# Substitutions in an antibody Fv against RNA-binding protein yhbY

Target, the bacterial RNA-binding protein yhbY: MQLAGFQRKHLKGLAHGLKPIVFVGKEGLTDPVHDAVEEALLGHELIKVRFLDFKDQRKDLAEKLAKKSQSALVGMIGHLAILYRPHPEPEHRRVELPTKKDKKEKKKDK

Starting Fv, numbered sequentially along each chain: VH: QVKLQQSGAEFVKAGASVKLSCKTSGYTIIDFKMHWVKQSPGQGLEWIGEINPYNDETNYNQKFKGKATLTVDKSSSTAYMHLNSLTSEDSAVYYCTSEYDGGGSWGQGTTVTVSS VL: DIELTQSPLSLPVSLGDQASISCTSSQSLQAFKNVYFLHWYLQKPGQSPKLLIYTAIYRQSGVPDRFSGSGSGTDFTLKISRVEAADLGIYFCSQDVQLPDTFGGGTKLEIK

In silico complex, binder last:
């Protein structure tokens, strides 16, 4: 999933208030971890994942999580990865993602 | 090395105010909420409130709303708690604690003693 | 507010014993499927609280594996498989699933 720079900045801002609900232990990217990521993305769309180890590997592991879950890696905050995937059903989406059209309309109104 | 260094003990009269500080090092203060906790002698722990240094958003325990005010100076990486209109019920040890380590990073505590 | 009730209030032990401390909440501490925002702290005399277990089951870095957390919903347990002198003090549970954050009343682990 691809995100524009202003979209990443927006999502990272929203994520600062979130607590992690997915945890990756020393056993790494196990099937239960992938299942937890899938369920968390369906329920919350924007989530934080905490790595309990893997100092230098965290970003690479986060990229693998994003690829497997077909989500976007928004960024890293310390030990935490921020993942985003909108709900497949538009009527269940809760996270607003700004678009180029939204940005142009606000500029024109001013 | 993560460190939360709190200001020294306070001995104040009832009705006065005090401003406690919590200086952080070893992590990026803007990325994690800071919490404040009260511990009265012989009693448990009470959560006072939290501040998100990213946007200065605060949440207070209703019991401390109007009593405590939380702020952060991002340039000095220091969190503050202002306590007003002190009474003997405010005599306690006050801790700051960071979400950096999932609640694992606590200051050493600041003792506030309020006299009549 | 979510109330946390700890049991027992005082737990006398001999060194080397197993110890078990209970924390019961007035409401579910579930933040997500199989995720419970219940945490355990140890406070030794003259020290600030020290995190032992976060999110019901995860040991904080540097905490020995003789400490384990378990539970779900409203009922949680901290176990110490072999008590050492360094484990003595007051244990607190806490929750941050719902504001205001709250703490249990404490369990004093002490020598018989």
């Amino acid at each position: 999933m691809q995100l524009a720079g202003f979209q990443r900045k927006h999502l990272k801002g929203l994520a600062h208030g979130l607590k992690p609900i997915v945890f990756v232990g020393k056993e790494g990217l196990t099937d239960p971890v992938h299942d937890a990521v899938e369920e968390a993305l369906l329920g919350h769309e924007l989530i934080k994942v905490r790595f309990l180890d893997f100092k230098d590997q965290r970003k690479d592991l986060a990229e693998k999580l994003a690829k497997k879950s077909q989500s976007a890696l928004v960024g890293m905050i310390g030990h935490l990865a921020i993942l985003y995937r909108p709900h497949p059903e538009p009527e269940h989406r809760r996270v607003e993602l700004p678009t180029k059209k939204d940005k142009k309309e606000k500029k024109k109104d001013k | 090395q993560v460190k939360l260094q709190q200001s020294g003990a306070e001995f104040v009269k009832a009705g006065a105010s005090v401003k406690l500080s919590c200086k952080t090092s070893g992590y990026t203060i803007i990325d994690f909420k800071m919490h404040w906790v009260k511990q009265s002698p012989g009693q448990g722990l009470e959560w006072i409130g939290e501040i998100n240094p990213y946007n200065d958003e605060t949440n207070y325990n209703q019991k401390f709303k109007g009593k405590a005010t939380l702020t952060v100076d991002k340039s000095s990486s220091t969190a503050y708690m202002h306590l007003n209109s002190l009474t003997s019920e405010d005599s306690a040890v006050y801790y700051c604690t960071s979400e950096y380590d999932g609640g694992g990073s606590w200051g050493q505590g600041t003792t506030v003693t309020v006299s009549s | 507010d979510i109330e946390l009730t700890q049991s027992p209030l005082s737990l006398p032990v001999s060194l080397g014993d197993q110890a078990s401390i209970s924390c019961t909440s007035s409401q579910s501490l579930q933040a997500f499927k199989n995720v419970y925002f219940l945490h355990w702290y140890l406070q030794k005399p003259g020290q600030s609280p020290k995190l032992l277990i976060y999110t019901a089951i995860y040991r904080q870095s540097g905490v020995p594996d003789r400490f384990s957390g378990s539970g779900s919903g409203t009922d949680f347990t901290l176990k110490i498989s072999r008590v050492e002198a360094a484990d003595l003090g007051i244990y607190f549970c806490s929750q941050d699933v719902q504001l205001p954050d709250t703490f249990g009343g404490g369990t004093k682990l002490e020598i018989k």

Every structure and binding outcome here came from computation rather than experiment.

## Trial 1: heavy-chain Lys33Arg and Tyr54Leu

Heavy-chain Lys33Arg and Tyr54Leu together were predicted to weaken binding greatly relative to the starting design, the first parent. Lys33 in CDR-H1 had only grazed target Gly17, while Tyr54 in CDR-H2 lay against Gly13 and His16 on a target helix. The variant could not be placed reliably, and neither substitution could be blamed alone.

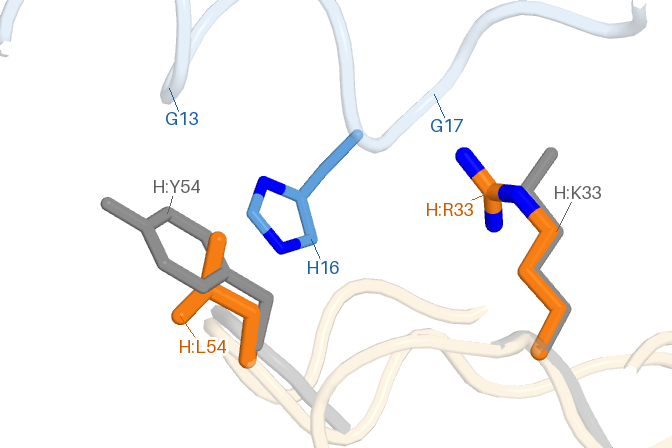
Heavy-chain Lys33Arg and Tyr54Leu, overlaid on the parent's pose, with old side chains gray, new ones orange, and target Gly13, His16 and Gly17 blue. Each close-up shows one of several predicted models, with close polar atoms joined by dashes; the discussion ignores those that don't recur across predictions.

## Trial 2: heavy-chain Tyr54Arg

Between the parent and the heavy-chain Tyr54Arg variant, the better predicted binder was the parent. The variant's position was uncertain. Glycine leaves the helix backbone exposed, so a flat ring probably covered target Gly13 and His16 better than a flexible, charged side chain could.

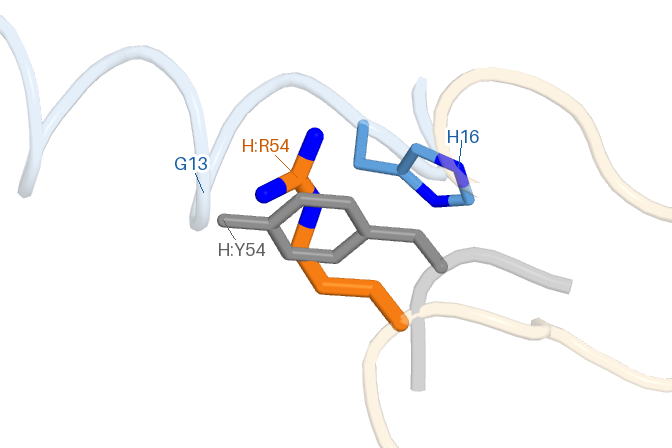
Heavy-chain Tyr54Arg beside target Gly13 and His16.

## Trial 3: light-chain Phe37Tyr and Asp96Glu

The variant with light-chain Phe37Tyr and Asp96Glu was expected to bind more weakly than the parent. Both original residues met target Lys19: Phe37 in CDR-L1 through packing, and Asp96 in CDR-L3 through packing, a salt bridge and a backbone hydrogen bond. Glutamate keeps the charge but carries it farther out, while tyrosine adds a hydroxyl. Without a dependable model, this trial could not separate their effects.

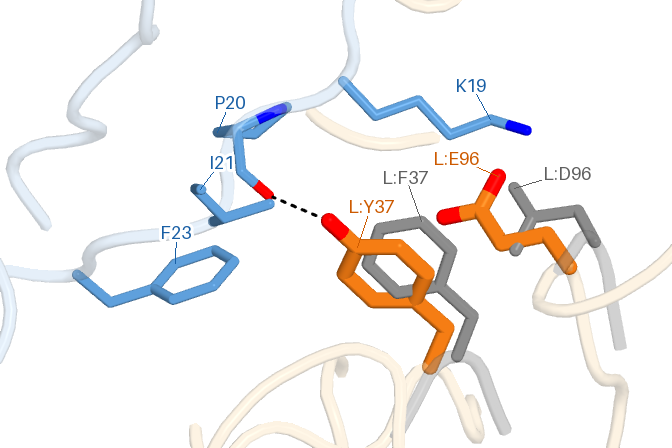
Light-chain Phe37Tyr and Asp96Glu with target Lys19, Pro20, Ile21 and Phe23.

## Trial 4: light-chain Phe37Tyr

With light-chain Phe37Tyr alone, predicted recognition of the target improved. The ring stayed against target Lys19, and the residue now hydrogen-bonded to the backbone of Lys19 and Pro20, in a loop where such groups are accessible to a hydroxyl. Light-chain Gln60 also gained a hydrogen bond to target Arg50. This variant became the parent, and its result implicated Asp96Glu in the previous loss.

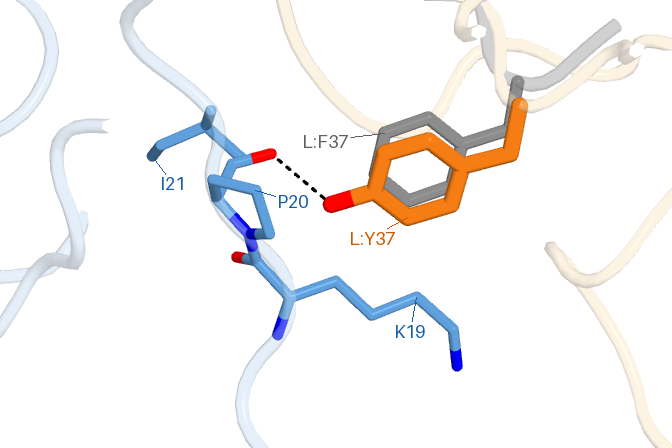
Light-chain Phe37Tyr beside target Lys19, Pro20 and Ile21.

## Trial 5: light-chain Lys33Pro

Light-chain Lys33Pro modified CDR-L1, and computed affinity rose. Lysine had rested against target Glu39 and formed a salt bridge with it, whereas proline only brushed it, so the contacts did not explain the gain. Proline may have stiffened the loop in a useful shape, and exposed salt bridges often contribute little. The substitution was carried forward.

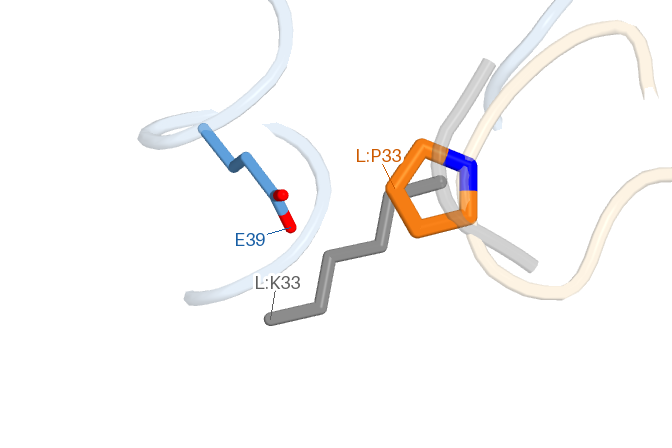
Light-chain Lys33Pro next to target Glu39.

## Trial 6: light-chain Phe32Leu

The prediction for light-chain Phe32Leu was much weaker binding. This CDR-L1 ring had bridged target Ile21 and the helical residues Glu39, Ala40 and His44. Leucine is also hydrophobic but probably lacked the breadth to span that patch, although the variant gave no trustworthy structure to check.

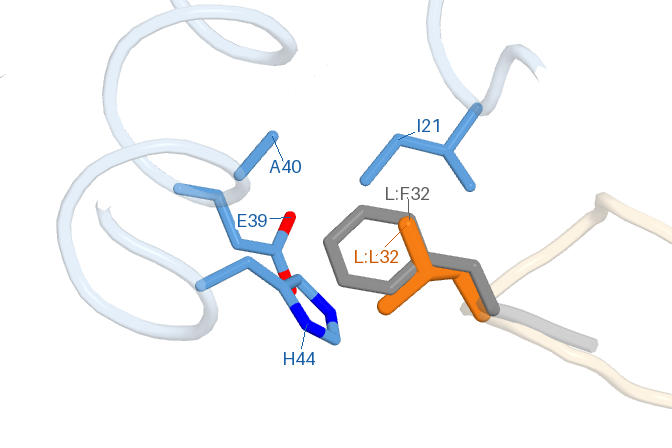
Light-chain Phe32Leu among target Ile21, Glu39, Ala40 and His44.

## Trial 7: heavy-chain Ile30Ala and light-chain Tyr37Phe

Set against a variant with heavy-chain Ile30Ala and light-chain Tyr37Phe, the parent remained the better predicted binder. In CDR-H1, Ala30 lost the backbone hydrogen bond that Ile30 had made to target His16. Light-chain Phe37 touched target Lys19 and Ile21 but gave up the hydrogen bond to Pro20, and light-chain Val35 lost contact with target Phe23. Removing the hydroxyl likely contributed, given trial 4, but alanine's share was unknown.

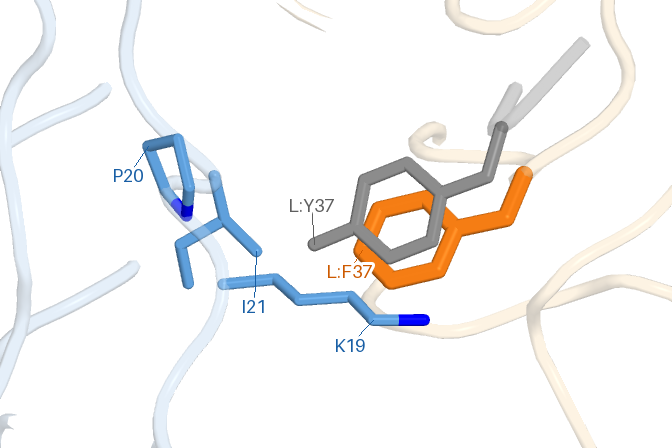
Light-chain Tyr37Phe with target Lys19, Pro20 and Ile21.

## Trial 8: heavy-chain Asn52Lys and light-chain Tyr58Lys

The variant combining heavy-chain Asn52Lys and light-chain Tyr58Lys was expected to bind far more weakly than the parent. Asn52 in CDR-H2 had skimmed target His16 and Gly17, while Tyr58 in CDR-L2 covered target Phe23 and Leu52. No reliable arrangement emerged. Lysine seemed a poor match for that hydrophobic pair, but either substitution could have been responsible.

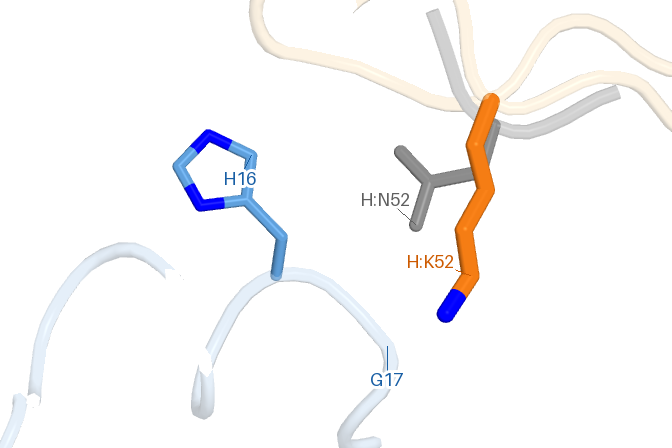
Heavy-chain Asn52Lys, overlaid on the parent's pose, near target His16 and Gly17.

## Trial 9: light-chain Tyr58Ala

In the light-chain Tyr58Ala variant, modelled recognition was far poorer than in the parent. Alanine removed the ring that had covered target Phe23 and Leu52, and the binder's placement became uncertain. Since no charge was added, lost packing was the simplest explanation.

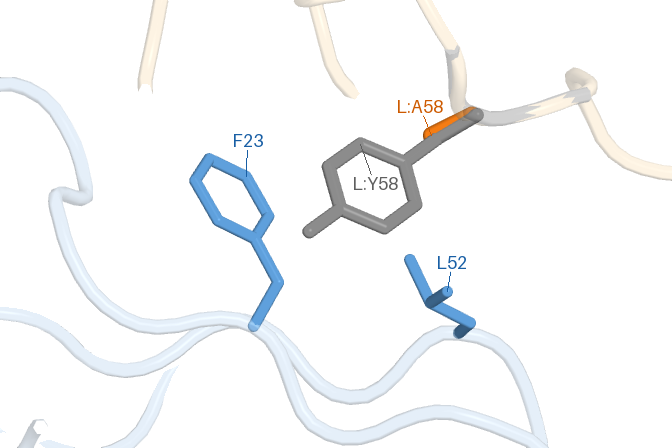
Light-chain Tyr58Ala, overlaid on the parent's pose, with target Phe23 and Leu52.

## Trial 10: light-chain Tyr58Glu

With light-chain Tyr58Glu, predicted affinity fell sharply. The complex was again poorly defined. Glutamate is longer than alanine, but would offer target Phe23 and Leu52 a carboxylate that is costly to bury. All the replacements at this position were consistent with a need for a broad, uncharged surface.

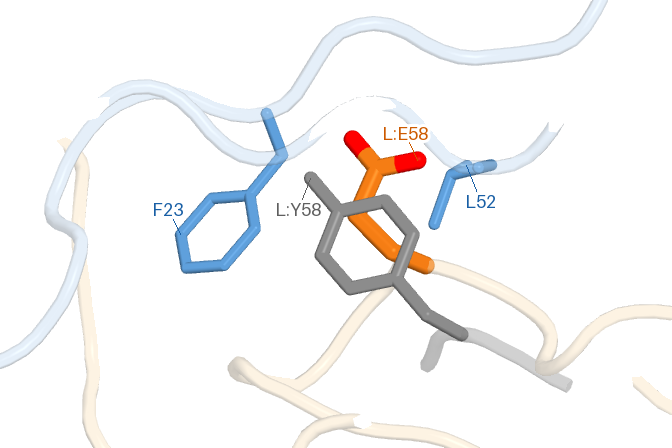
Light-chain Tyr58Glu facing target Phe23 and Leu52.

## Trial 11: heavy-chain Tyr54His

Heavy-chain Tyr54His was predicted to weaken binding severely. Histidine kept an aromatic ring at the position facing target Gly13 and His16, yet yielded no convincing complex. Its ring is smaller and more polar, which suggested that aromaticity alone could not replace tyrosine here.

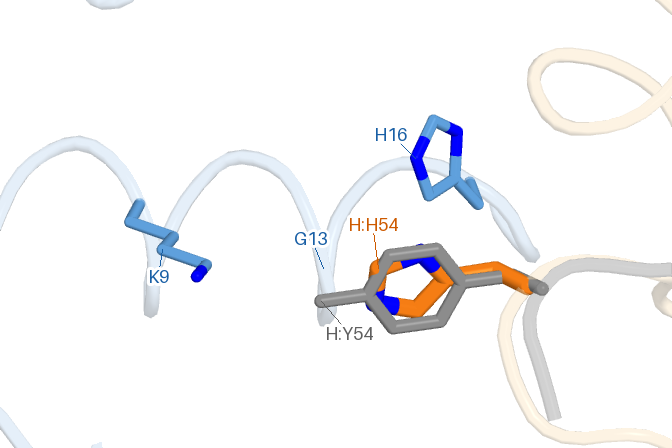
Heavy-chain Tyr54His near target Lys9, Gly13 and His16.

## Trial 12: light-chain Val35Thr

Of the parent and the light-chain Val35Thr variant, the parent was by far the better predicted binder. Val35 in CDR-L1 had leaned against target Phe23. Threonine has nearly the same shape but swaps a methyl for a hydroxyl, so polarity at a greasy contact was the likely problem, though the variant's own contacts were unresolved.

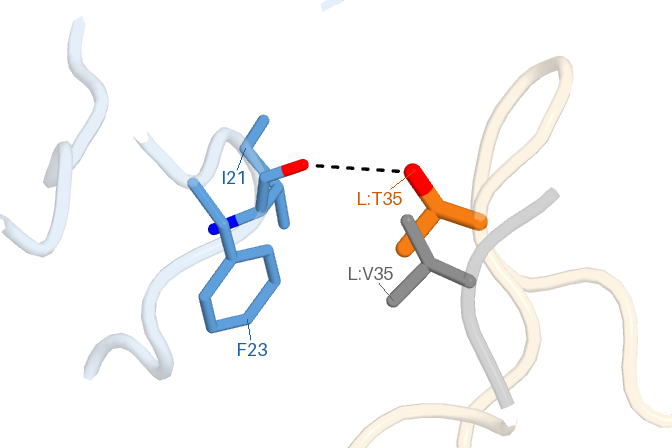
Light-chain Val35Thr beside target Ile21 and Phe23.

## Trial 13: light-chain Tyr37Trp

The light-chain Tyr37Trp variant was expected to show weaker binding than the parent. Tryptophan still lay along target Lys19 but lost the hydrogen bond to the Pro20 backbone. As with phenylalanine, a ring without the hydroxyl apparently did only part of tyrosine's job.

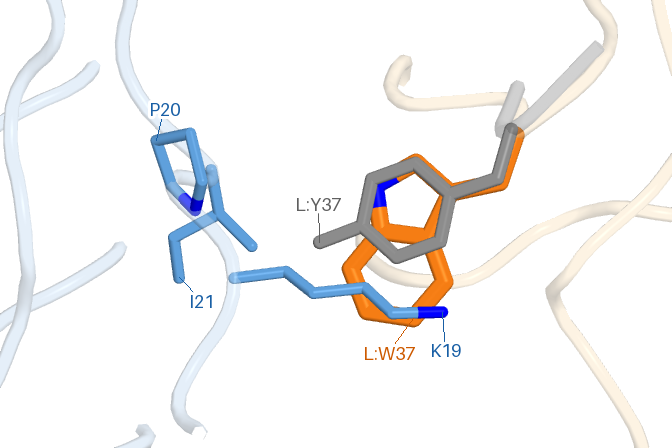
Light-chain Tyr37Trp with target Lys19, Pro20 and Ile21.

## Trial 14: heavy-chain Phe32His and light-chain Leu99Phe

With heavy-chain Phe32His and light-chain Leu99Phe, computed recognition was much poorer than in the parent. Phe32 in CDR-H1 had contacted target Ile77, whereas Leu99 in CDR-L3 had no consistent target partner. Histidine may have been too polar for Ile77, or phenylalanine may have crowded the binder's own loops. The variant's uncertain structure left both possibilities open.

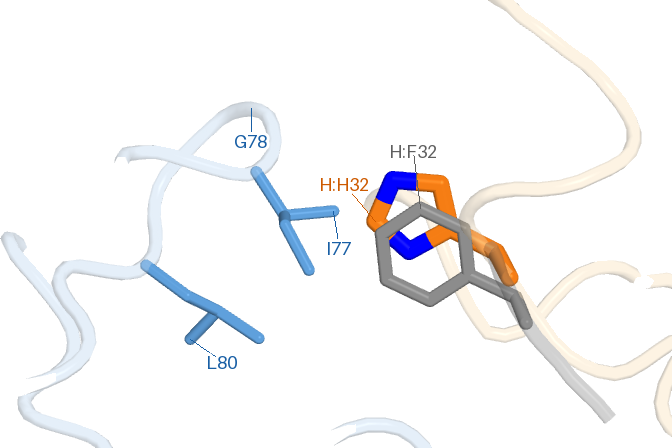
Heavy-chain Phe32His near target Ile77, Gly78 and Leu80.

## Trial 15: light-chain Val97Thr

Light-chain Val97Thr altered CDR-L3, and predicted affinity rose. Neither residue made lasting contact with the target, and neighbouring light-chain Asp96 lost its salt bridge to target Lys19, so the contacts did not account for the improvement. The same swap had been costly at light-chain position 35, showing how much surroundings matter. This variant became the parent.

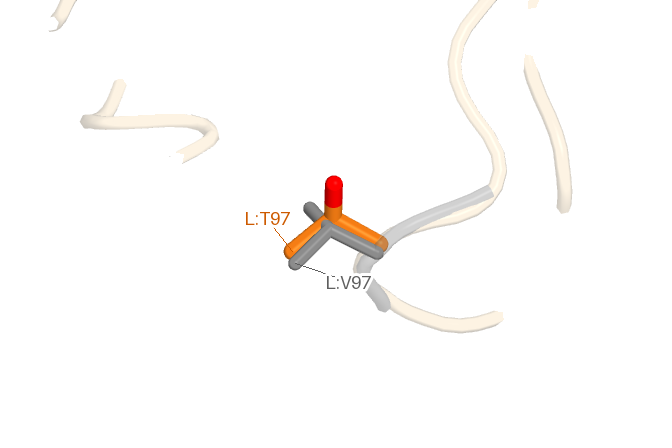
Light-chain Val97Thr, with no target residue close enough to draw.

## Trial 16: light-chain Val35Leu and Asp101Asn

Light-chain Val35Leu and Asp101Asn together were predicted to strengthen binding, and both were kept. Leu35 reached target Ile21 as well as Phe23, while position 101 in CDR-L3 had no stable target contact before or after. Elsewhere, heavy-chain Phe32 gained contact with target Gly78, and light-chain Tyr54 lost a hydrogen bond to target Arg50. Wider hydrophobic coverage was a plausible cause, but neither substitution was tested alone.

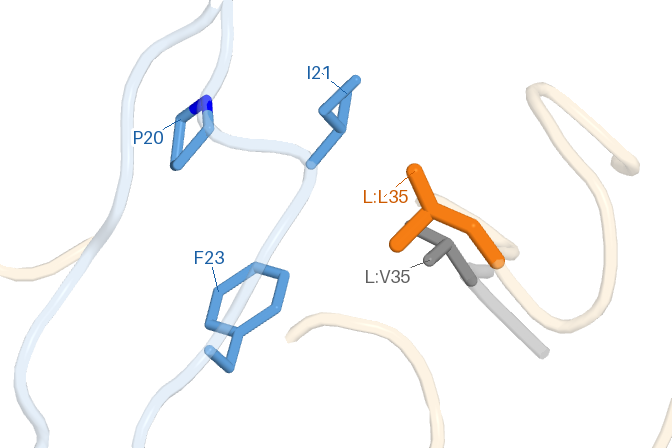
Light-chain Val35Leu beside target Pro20, Ile21 and Phe23.

## The resulting design

The best design carried light-chain Lys33Pro, Val35Leu, Phe37Tyr, Val97Thr and Asp101Asn, with the heavy chain unchanged. It was predicted to bind far better than the start, and its interface was modelled with confidence.

Final sequence: VH: QVKLQQSGAEFVKAGASVKLSCKTSGYTIIDFKMHWVKQSPGQGLEWIGEINPYNDETNYNQKFKGKATLTVDKSSSTAYMHLNSLTSEDSAVYYCTSEYDGGGSWGQGTTVTVSS VL: DIELTQSPLSLPVSLGDQASISCTSSQSLQAFPNLYYLHWYLQKPGQSPKLLIYTAIYRQSGVPDRFSGSGSGTDFTLKISRVEAADLGIYFCSQDTQLPNTFGGGTKLEIK

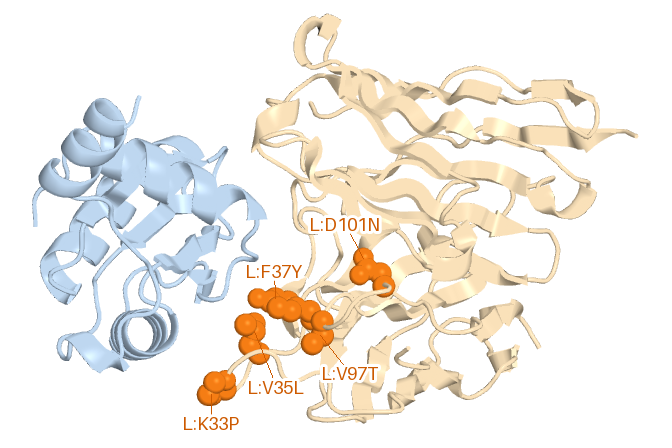
The final complex, with the target pale blue, the binder pale orange and substituted side chains as orange spheres.

## What yhbY wants from a binder

The predictions favored aromatic rings over the target's nonpolar patches: heavy-chain Tyr54 against Gly13 and His16, light-chain Phe32 against Glu39, Ala40 and His44, and light-chain Tyr58 against Phe23 and Leu52. Heavy-chain Phe32 and Tyr100 near target His79, and light-chain framework Tyr54 against target Phe23, Arg50 and Leu52, also lined the interface but were never varied individually.

In the light chain, the predictions preferred tyrosine at 37, which could both pack against target Lys19 and hydrogen-bond to the Pro20 backbone. They also favored a hydrophobic residue at 35, proline over lysine at 33, aspartate over glutamate at 96 and, for unclear reasons, threonine over valine at 97.

By the same predictions, the things to avoid were smaller or charged replacements for the key rings, polar groups facing target Phe23, and loss of the light-chain Tyr37 hydroxyl.